How does a binder grip a helical surface where greasy patches sit right beside charges of both signs? It has to cover the nonpolar side chains without stranding the lysines and glutamates, which need either water or a polar partner. That was the problem for this nanobody (VHH) against a molybdate transport system regulatory protein from Cytophagales.

Target sequence: MAYKVKSRLWLESDEEMLLGMGRLRLLKALQVCGSISGAAKELGMSYRKAWHLIDSSNSHSKQPLVEKSTGGKNGGGAKLTPYGEKLLSNFEHLAAKCETFLEEEMDKMDWS

Starting nanobody: EVQLVESGGGLVQAGGSLRLSCVASGIKFFRHSFAWYRQPPGNERDWVATIGYWVTLYADSVKGRFTVSRDNAKNTLYLQMNSLEPEDTATYYCWDELNKIWGQGTLVTVSS

The two are predicted to dock like this:
Amino acid sequence: MAYKVKSRLWLESDEEMLLGMGRLRLLKALQVCGSISGAAKELGMSYRKAWHLIDSSNSHSKQPLVEKSTGGKNGGGAKLTPYGEKLLSNFEHLAAKCETFLEEEMDKMDWS
Amino acid sequence: EVQLVESGGGLVQAGGSLRLSCVASGIKFFRHSFAWYRQPPGNERDWVATIGYWVTLYADSVKGRFTVSRDNAKNTLYLQMNSLEPEDTATYYCWDELNKIWGQGTLVTVSS
């Protein structure tokens, strides 16, 4: 039996969740799917829930994280803005470093 | 200073399997998002799969046939490719999403 450390990390803006594990997953799916409906399908969530999460994050960020992909085609897609890509990358990196730090500190302690 | 080196490509008959590897060298931190792309002859690079911090995603064309994984202790990504089809013929690249670095690629040829 080995002990493993786990943590949850999220960013807040004005005491509202801006990014967390669920929103990170949604935004990464959006990057590759190019639409909110595609991203929602990929993650097994409803379109309405996916739209709500994106709208919430856009409402609480300093700049929009997601914008419509408008053009001459019959449907609008969605994509991350440059600001959205930056925040997503920063948050993922921060979360990964936090996990690594905790694991390293666990190894320094006696758990026997 | 980070370099990605793919290996495991080769010639395989349709219906066969291959396992690609991508070893990251010079990397101090491996736990962020990586992706596999492929470039069919004379075409642009197409996204294949992403292994993210909290999410793993696949292109529709490879779902159920390909599996991405990683071994953090060896700084190595894997792409297990089963039920290969001639349309899977391409040079396969790994992509470090954080550092914005491509590997050199490994050629996969699927014969009928």
């Amino acid at each position: 039996m080995a002990y493993k450390v786990k943590s949850r990390l999220w960013l807040e803006s004005d005491e509202e969740m801006l990014l967390g594990m669920g929103r990170l997953r949604l935004l990464k799916a959006l990057q590759v799917c190019g639409s909110i409906s595609g991203a929602a399908k990929e993650l097994g969530m409803s379109y309405r829930k996916a739209w709500h999460l994106i709208d919430s994050s856009n409402s609480h960020s300093k700049q929009p994280l997601v914008e419509k992909s408008t053009g001459g085609k019959n449907g609008g897609g969605a994509k991350l803005t440059p600001y959205g890509e930056k925040l997503l990358s920063n948050f993922e990196h921060l979360a990964a470093k936090c996990e690594t730090f905790l694991e390293e500190e666990m190894d320094k302690m006696d758990w026997s | 200073e980070v370099q990605l080196v793919e290996s495991g490509g080769g010639l395989v008959q349709a219906g066969g399997s291959l396992r690609l590897s991508c070893v990251a060298s010079g990397i101090k931190f491996f736990r962020h998002s990586f992706a596999w792309y492929r470039q069919p002859p004379g075409n642009e690079r197409d996204w294949v799969a992403t292994i993210g911090y909290w999410v793993t995603l696949y292109a529709d064309s490879v779902k159920g046939r390909f599996t991405v994984s990683r071994d953090n202790a060896k700084n190595t990504l894997y792409l297990q490719m089963n039920s290969l089809e001639p349309e899977d013929t391409a040079t396969y690249y790994c992509w470090d999403e954080l550092n914005k670095i491509w590997g050199q690629g490994t050629l996969v040829t699927v014969s009928s």

Structures and outcomes alike were computed, so each verdict reflects a prediction rather than an experiment. Numbering is sequential along each chain, not an antibody scheme, and all mutations are in the binder.

In the starting model, the first baseline, CDR2 residues Tyr53 and Trp54 lay across target Met21, Leu24, Ala95 and Ala96. In CDR1, Ser33 hydrogen-bonded to target Lys28 and Glu92, while Arg31 paired with target Glu103. From CDR3, Glu97 formed a salt bridge to that same Lys28.

In trial 1, what R31F with G52I produced was far weaker predicted binding. The variant could not be placed reliably, so only the old contacts offered clues. Phenylalanine could not replace the Arg31 salt bridge to target Glu103, and isoleucine added bulk where Gly52 in CDR2 had grazed target Glu92. Either could have been responsible.

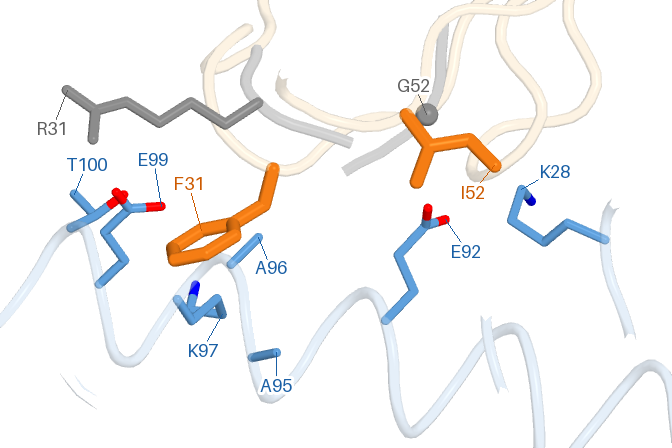
R31F and G52I laid onto the earlier pose near target Lys28, Glu92 and Thr100, with old side chains gray, new ones orange and target residues blue. Dashes in these pictures mark polar contacts in a single prediction; the text goes by what most predictions agree on, which may be fewer bonds.

The short version for trial 2, Y53G, W54H and L98H: likely much worse binding. No dependable complex emerged. Tyr53 had covered target Ala95 and Ala96 and hydrogen-bonded to Glu99, Trp54 had reached target Met21, Leu24 and Phe91, and Leu98 in CDR3 had rested on target His93. Removing so much nonpolar surface at once probably left too little to hold on with.

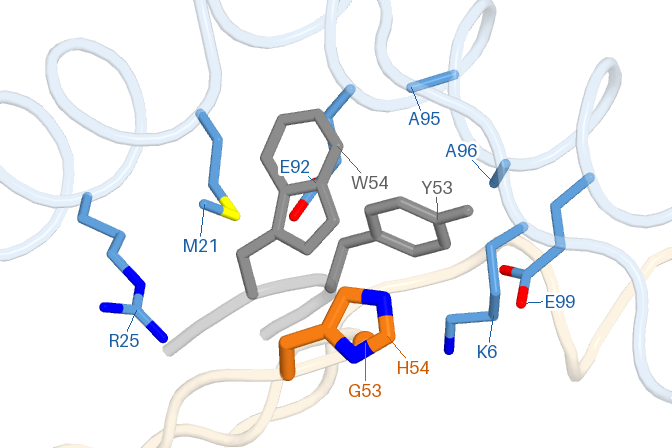
W54H and Y53G laid onto the earlier pose beside target Met21, Arg25, Ala95 and Glu99.

In trial 3, F29R and L57S sharply lowered predicted binding, leaving the binder's position uncertain. Phe29 in CDR1 had lain against target His93, Ala96, Lys97 and Thr100, so an arginine there may have been repelled by the lysine. Serine, meanwhile, was probably too small to replace CDR2's Leu57 against target Lys28, Ala29 and Glu42.

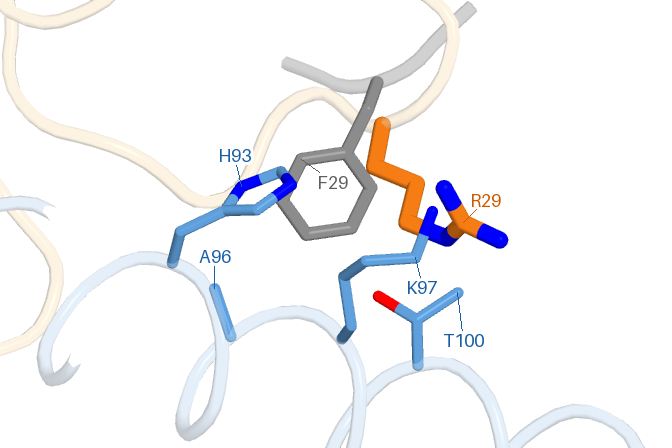
F29R laid onto the earlier pose among target His93, Ala96, Lys97 and Thr100.

In the S33R, Y58F variant of trial 4, modelled recognition of the target was far poorer, with no trustworthy docking. Framework Tyr58 had only brushed target Glu42, whereas Ser33 had bonded to both target Lys28 and Glu92. A long cation beside that lysine seemed the likelier problem, though the mutations were not separated.

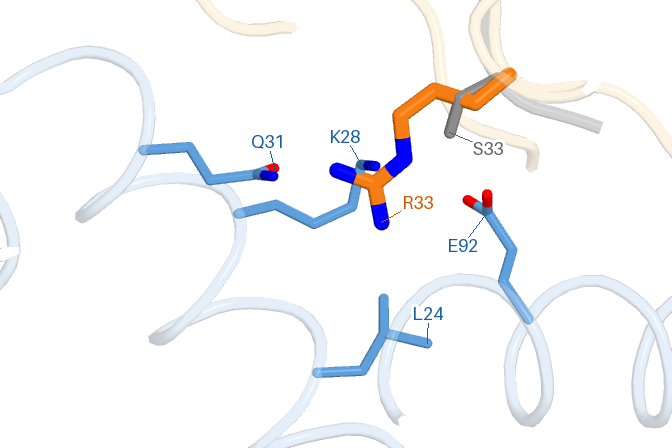
S33R laid onto the earlier pose near target Lys28, Gln31 and Glu92.

For Y53L with W54V, trial 5, the computed effect on binding was favorable, and the pair entered the baseline. Leu53 kept the backbone hydrogen bond to target Glu92 and the packing against Ala96, but gave up tyrosine's bonds to target Ala95 and Glu99. Val54 settled against target Met21, Glu92, Ala95 and Ala96. The whole binder shifted, bringing its Lys100 into a salt bridge with target Glu85 and pulling its Phe29 off the surface. Smaller hydrophobic side chains may have let the loop seat more comfortably between the helices.

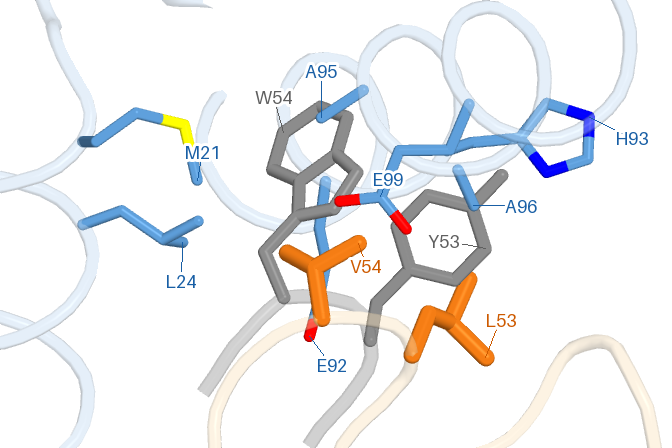
W54V and Y53L near target Met21, Glu92, Ala95 and Ala96, with the old binder laid onto the new pose.

What F29S and H32Y produced in trial 6 was tighter predicted binding, and both were carried forward. Neither old CDR1 residue had held a steady contact in the baseline. Now Tyr32 leaned on target Glu92, and Ser29 skimmed target Ala96 and Thr100. The binder moved again: Val54 let go of target Glu92, while Arg31 gained salt bridges to target Glu99 and Glu103 and a hydrogen bond to Thr100. Part of the benefit may therefore have been indirect, from bringing an existing arginine up to an acidic stretch.

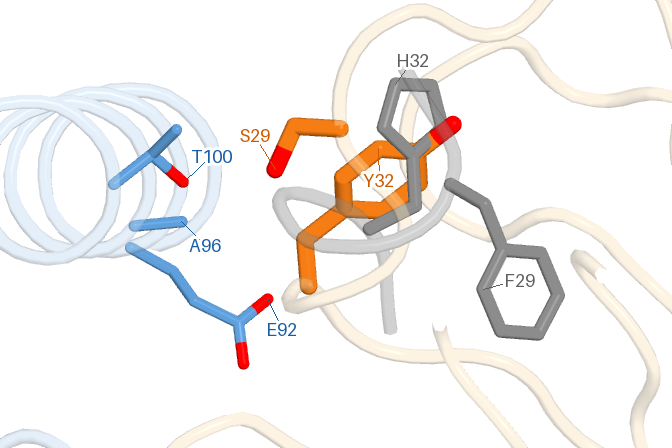
H32Y and F29S near target Glu92, Ala96 and Thr100, with the old binder laid onto the new pose.

In trial 7, Y32M, G52T and V55I lowered expected binding. Met32 touched target Glu92 and His93, Thr52 reached target Lys28, and Ile55 exchanged valine's contacts with target Arg25 and Lys28 for Leu43. Elsewhere, Glu97 lost its salt bridge to target Lys28, and Ser33 its backbone bond to target Glu92. The new packing apparently did not repay those polar losses.

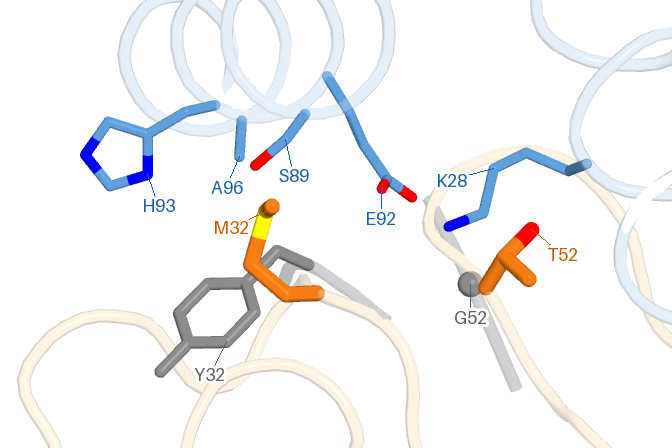
Y32M and G52T beside target Lys28, Glu92 and His93.

The short version for trial 8, G52T, V55Q and L98Y: likely better binding, and a new baseline. Thr52 again lay against target Lys28. Gln55 stayed on target Arg25 and added a hydrogen bond to its backbone, something a valine side chain cannot do. Tyr98 extended leucine's contact with target His93 to Ser89, and Leu53 picked up target Leu24. Since G52T had also appeared in the previous, unsuccessful trial, its companions seemed to decide the direction.

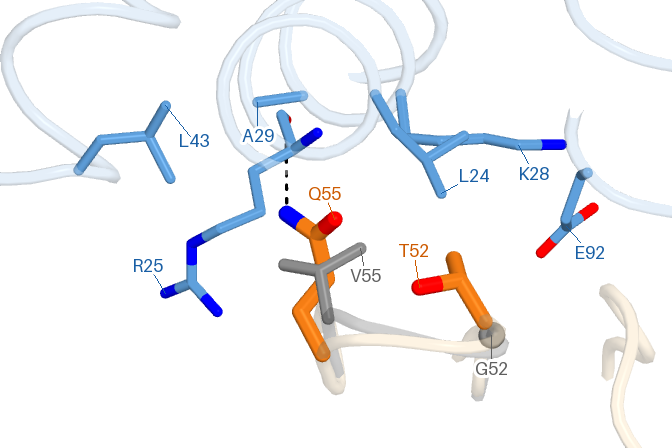
V55Q and G52T beside target Arg25, Lys28 and Glu92.

In the S33F, V54I, Q55D variant of trial 9, predicted recognition was much poorer, and the complex was too uncertain to read. Phenylalanine removed the Ser33 hydroxyl from between target Lys28 and Glu92. Isoleucine enlarged a residue by then resting on target Leu24 and Arg25, and aspartate lacked the amide that Gln55 had offered the target backbone.

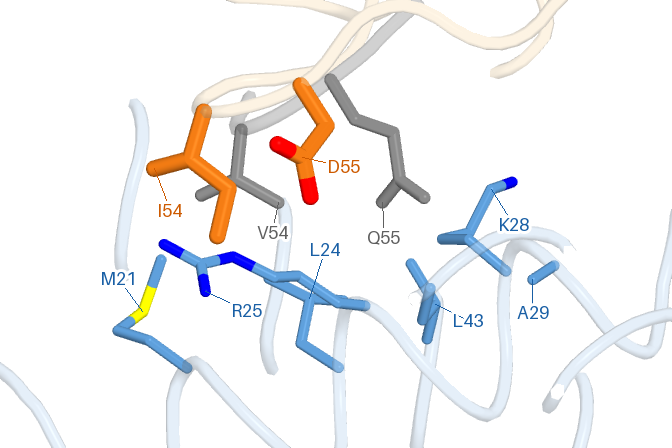
Q55D and V54I near target Leu24, Arg25 and Lys28.

For trial 10, S33I, T52V and V54L, the modelled effect on binding was strongly unfavorable. No convincing arrangement was found. Positions 33 and 52 both lost hydroxyls next to target Lys28, plausibly leaving its charge in greasy surroundings, although the larger Leu54 could also have crowded target Leu24 and Arg25.

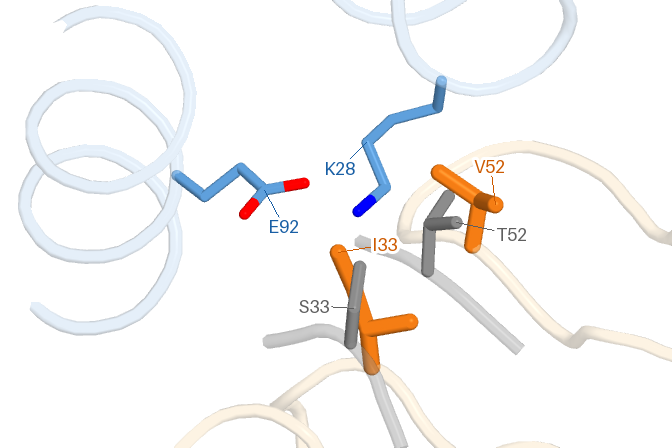
S33I and T52V beside target Lys28 and Glu92.

In trial 11, what L53Y and V54W produced was far weaker computed binding. These mutations restored the original aromatics. Leu53 had been nestled among target Met21, Leu24, Glu92, Ala95, Ala96 and Glu99. Tyr53 kept only the last two, bonding to target Glu103 and losing the backbone bond to Glu92. Trp54 took over much of leucine's patch, and Ser29 lost its bonds to target Ala96 and Thor100. Together with trial 5, this suggested that the compact pair fitted better than the two big rings.

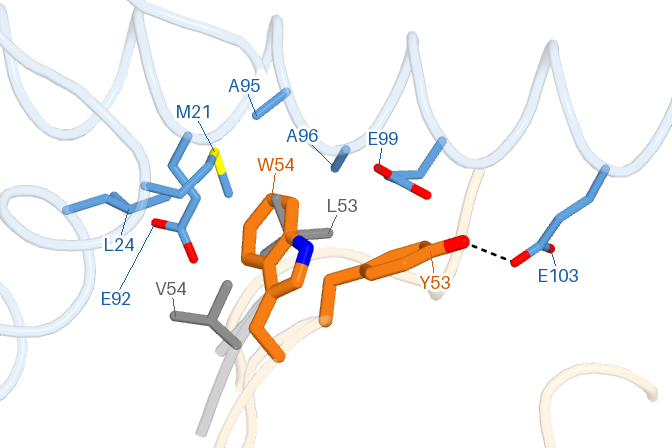
L53Y and V54W among target Met21, Leu24, Ala96, Glu99 and Glu103.

The short version for trial 12, R31F, L53K and Y98N: likely far worse binding, without a reliable structure to inspect. The mutations removed the salt bridge to target Glu103, put a charge where leucine had covered target Met21 and Leu24, and took the ring away from target Ser89 and His93. Each was a plausible cost.

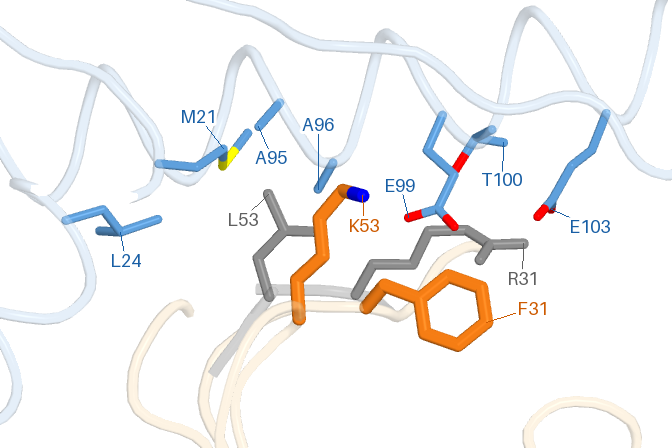
L53K and R31F near target Met21, Leu24, Thr100 and Glu103.

In trial 13, V54R and E97M greatly lowered predicted binding, and the nanobody found no well-defined seat. Val54 had touched target Leu24 and Arg25, so arginine there risked both crowding and like-charge repulsion. Methionine, being neutral, could not keep the Glu97 salt bridge to target Lys28.

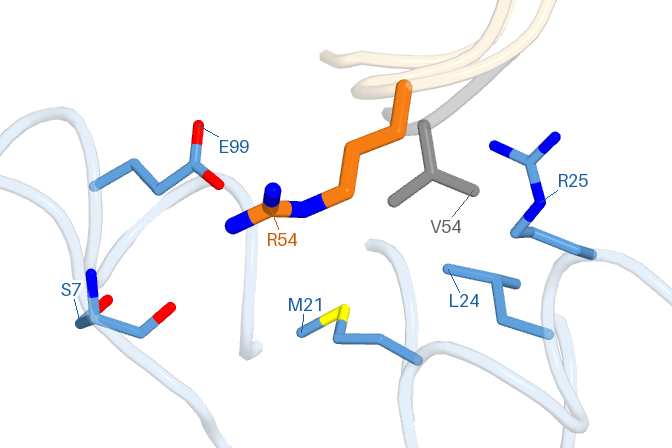
V54R laid onto the earlier pose near target Met21, Leu24 and Arg25.

In the L53T, L57D variant of trial 14, computed recognition was far poorer, and its geometry remained unresolved. Threonine offered less nonpolar reach toward target Met21 and Leu24. Leu57 had spanned target Lys28, Ala29, Val32 and Glu42, where aspartate would probably sacrifice packing and face another acid.

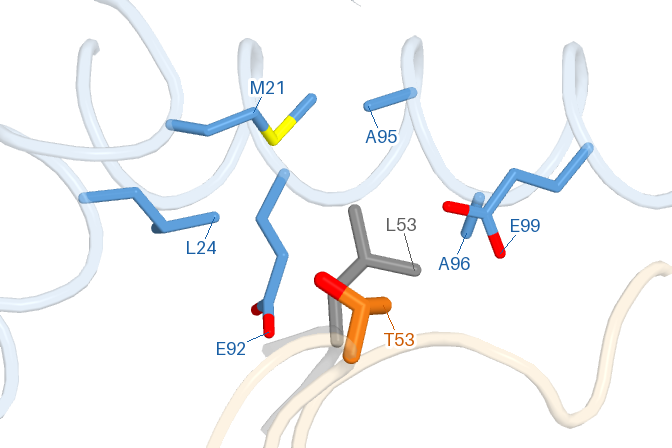
L53T laid onto the earlier pose among target Met21, Leu24, Ala95 and Ala96.

For trial 15, Y32H, T52G and V54W, the predicted effect on binding was unfavorable. His32 only grazed target Glu92, His93 and Ala96, which tyrosine had covered, and Gly52 gave up target Lys28. Trp54 itself looked well engaged, reaching target Met21, Phe91 and Ala95 and bonding to Arg25 and Glu99. But Leu53 lost target Met21, and Ser29 lost its hydrogen bonds, so the tryptophan may have gained at other residues' expense.

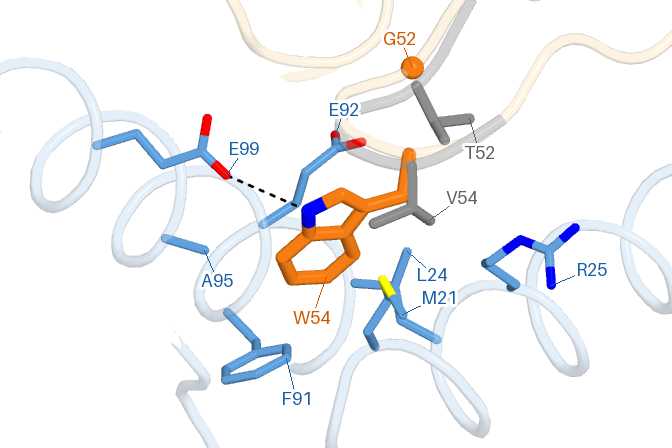
V54W and T52G near target Met21, Arg25, Phe91, Glu92 and Glu99.

The short version for trial 16, L53S and L57V: likely much worse binding. Ser53 kept the backbone bond to target Glu92 and added a side-chain bond, but abandoned target Met21, Leu24, Ala95, Ala96 and Glu99. Val57 retained target Val32 and Glu42 while losing Lys28 and Ala29, and framework Lys63 lost its salt bridge to target Glu42. An extra hydrogen bond seemed a poor exchange for the leucines' coverage.

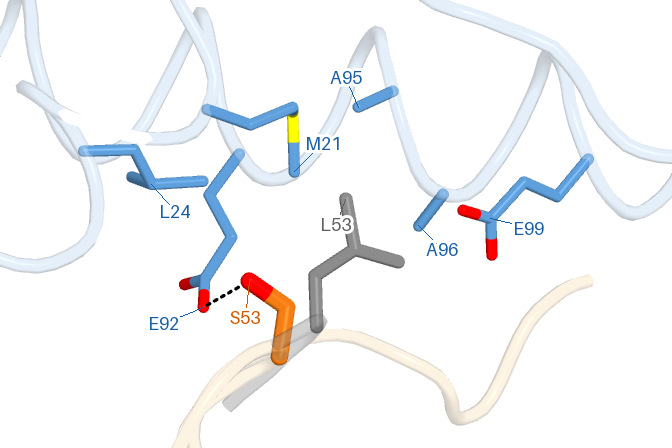
L53S among target Met21, Leu24, Glu92 and Ala95.

In trial 17, E97D and Y98S steeply lowered modelled binding. Asp97 still paired with target Lys28, but Ser98 made no lasting contact where tyrosine had covered target Ser89 and His93. Over in CDR1, Ser29 and Arg31 both lost contact with target Ala96. The missing ring was the more obvious suspect, although a shorter acid might also have tugged the binder out of position.

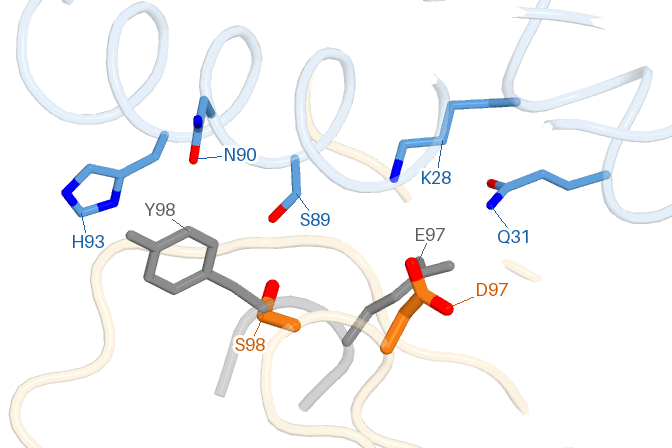
E97D and Y98S near target Lys28, Ser89 and His93.

In the S33A, Y98W variant of trial 18, predicted recognition was poorer. Trp98 kept target Ser89 and His93 and added Asn90. Ala33 preserved the backbone bond to target Glu92 but lost serine's side-chain bonds to target Lys28 and Glu92. Since alanine adds no bulk, this hinted that the hydroxyl itself mattered, though a cost from tryptophan could not be excluded.

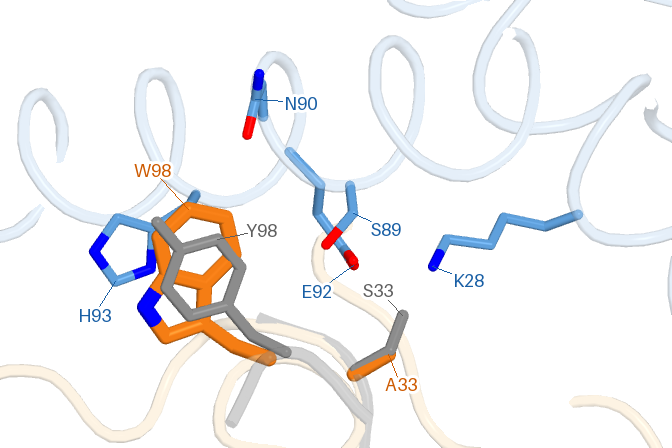
Y98W and S33A beside target Lys28, Asn90, Glu92 and His93.

For trial 19, S29G and Y32H, the computed effect on binding was roughly nil, and the baseline stayed. Gly29 lost serine's bonds to target Ala96 and Thr100, and His32 merely brushed target Glu92, His93 and Ala96. The lost contacts did not explain so small an effect. They may have been dispensable, which would also point to T52G or V54W as the trouble in trial 15.

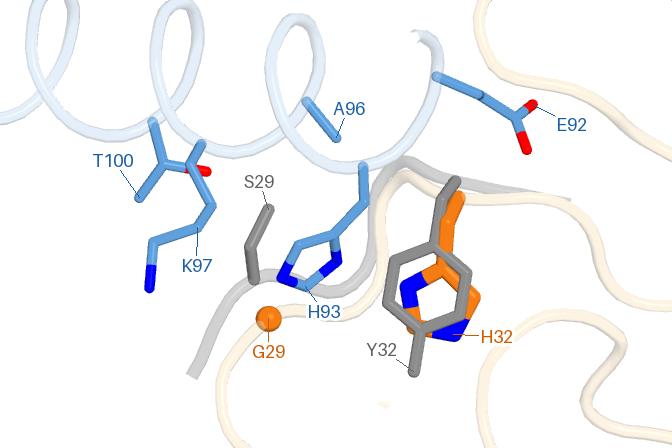
Y32H and S29G near target Glu92, His93, Ala96 and Thr100.

The best design overall was that of trial 8, carrying F29S, H32Y, G52T, Y53L, W54V, V55Q and L98Y. It was predicted to bind far better than the start, with a confidently modelled interface.

Final sequence: EVQLVESGGGLVQAGGSLRLSCVASGIKSFRYSFAWYRQPPGNERDWVATITLVQTLYADSVKGRFTVSRDNAKNTLYLQMNSLEPEDTATYYCWDEYNKIWGQGTLVTVSS

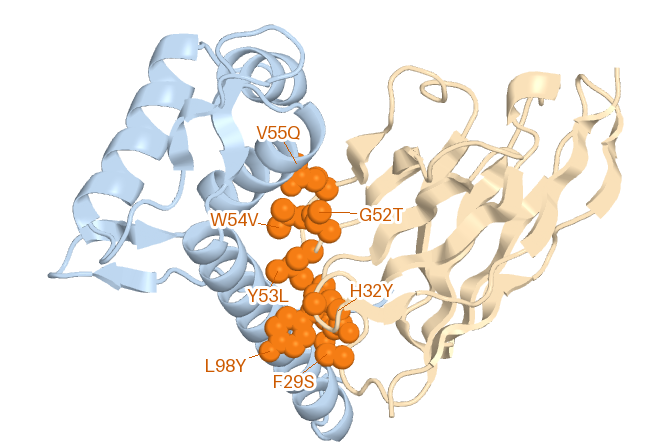
The whole final complex, with the target pale blue, the binder pale orange and side chains that differ from the start as orange spheres.

What the predictions favored was a compact hydrophobic center in CDR2: Leu53 over target Met21, Leu24, Ala95 and Ala96, Val54 beside it, and Leu57 across target Ala29 and Val32. Around it, the target's charges had partners, with Ser33 between target Lys28 and Glu92, Glu97 on target Lys28, Arg31 on target Glu103 and Lys63 on target Glu42. Thr52 against target Lys28, the Gln55 amide at target Arg25 and an aromatic at binder position 98 over target His93 completed the surface. Binder positions 29 and 32 looked more forgiving.

Because mutations always came in groups, these individual preferences remained inferences. The predictions argued against paired large aromatics at binder positions 53 and 54, small or charged replacements for Leu53 and Leu57, loss of the ring at 98, and removal of the Arg31 or Glu97 charge. Ser33 looked best left alone, since every variant that replaced it was predicted to bind less well.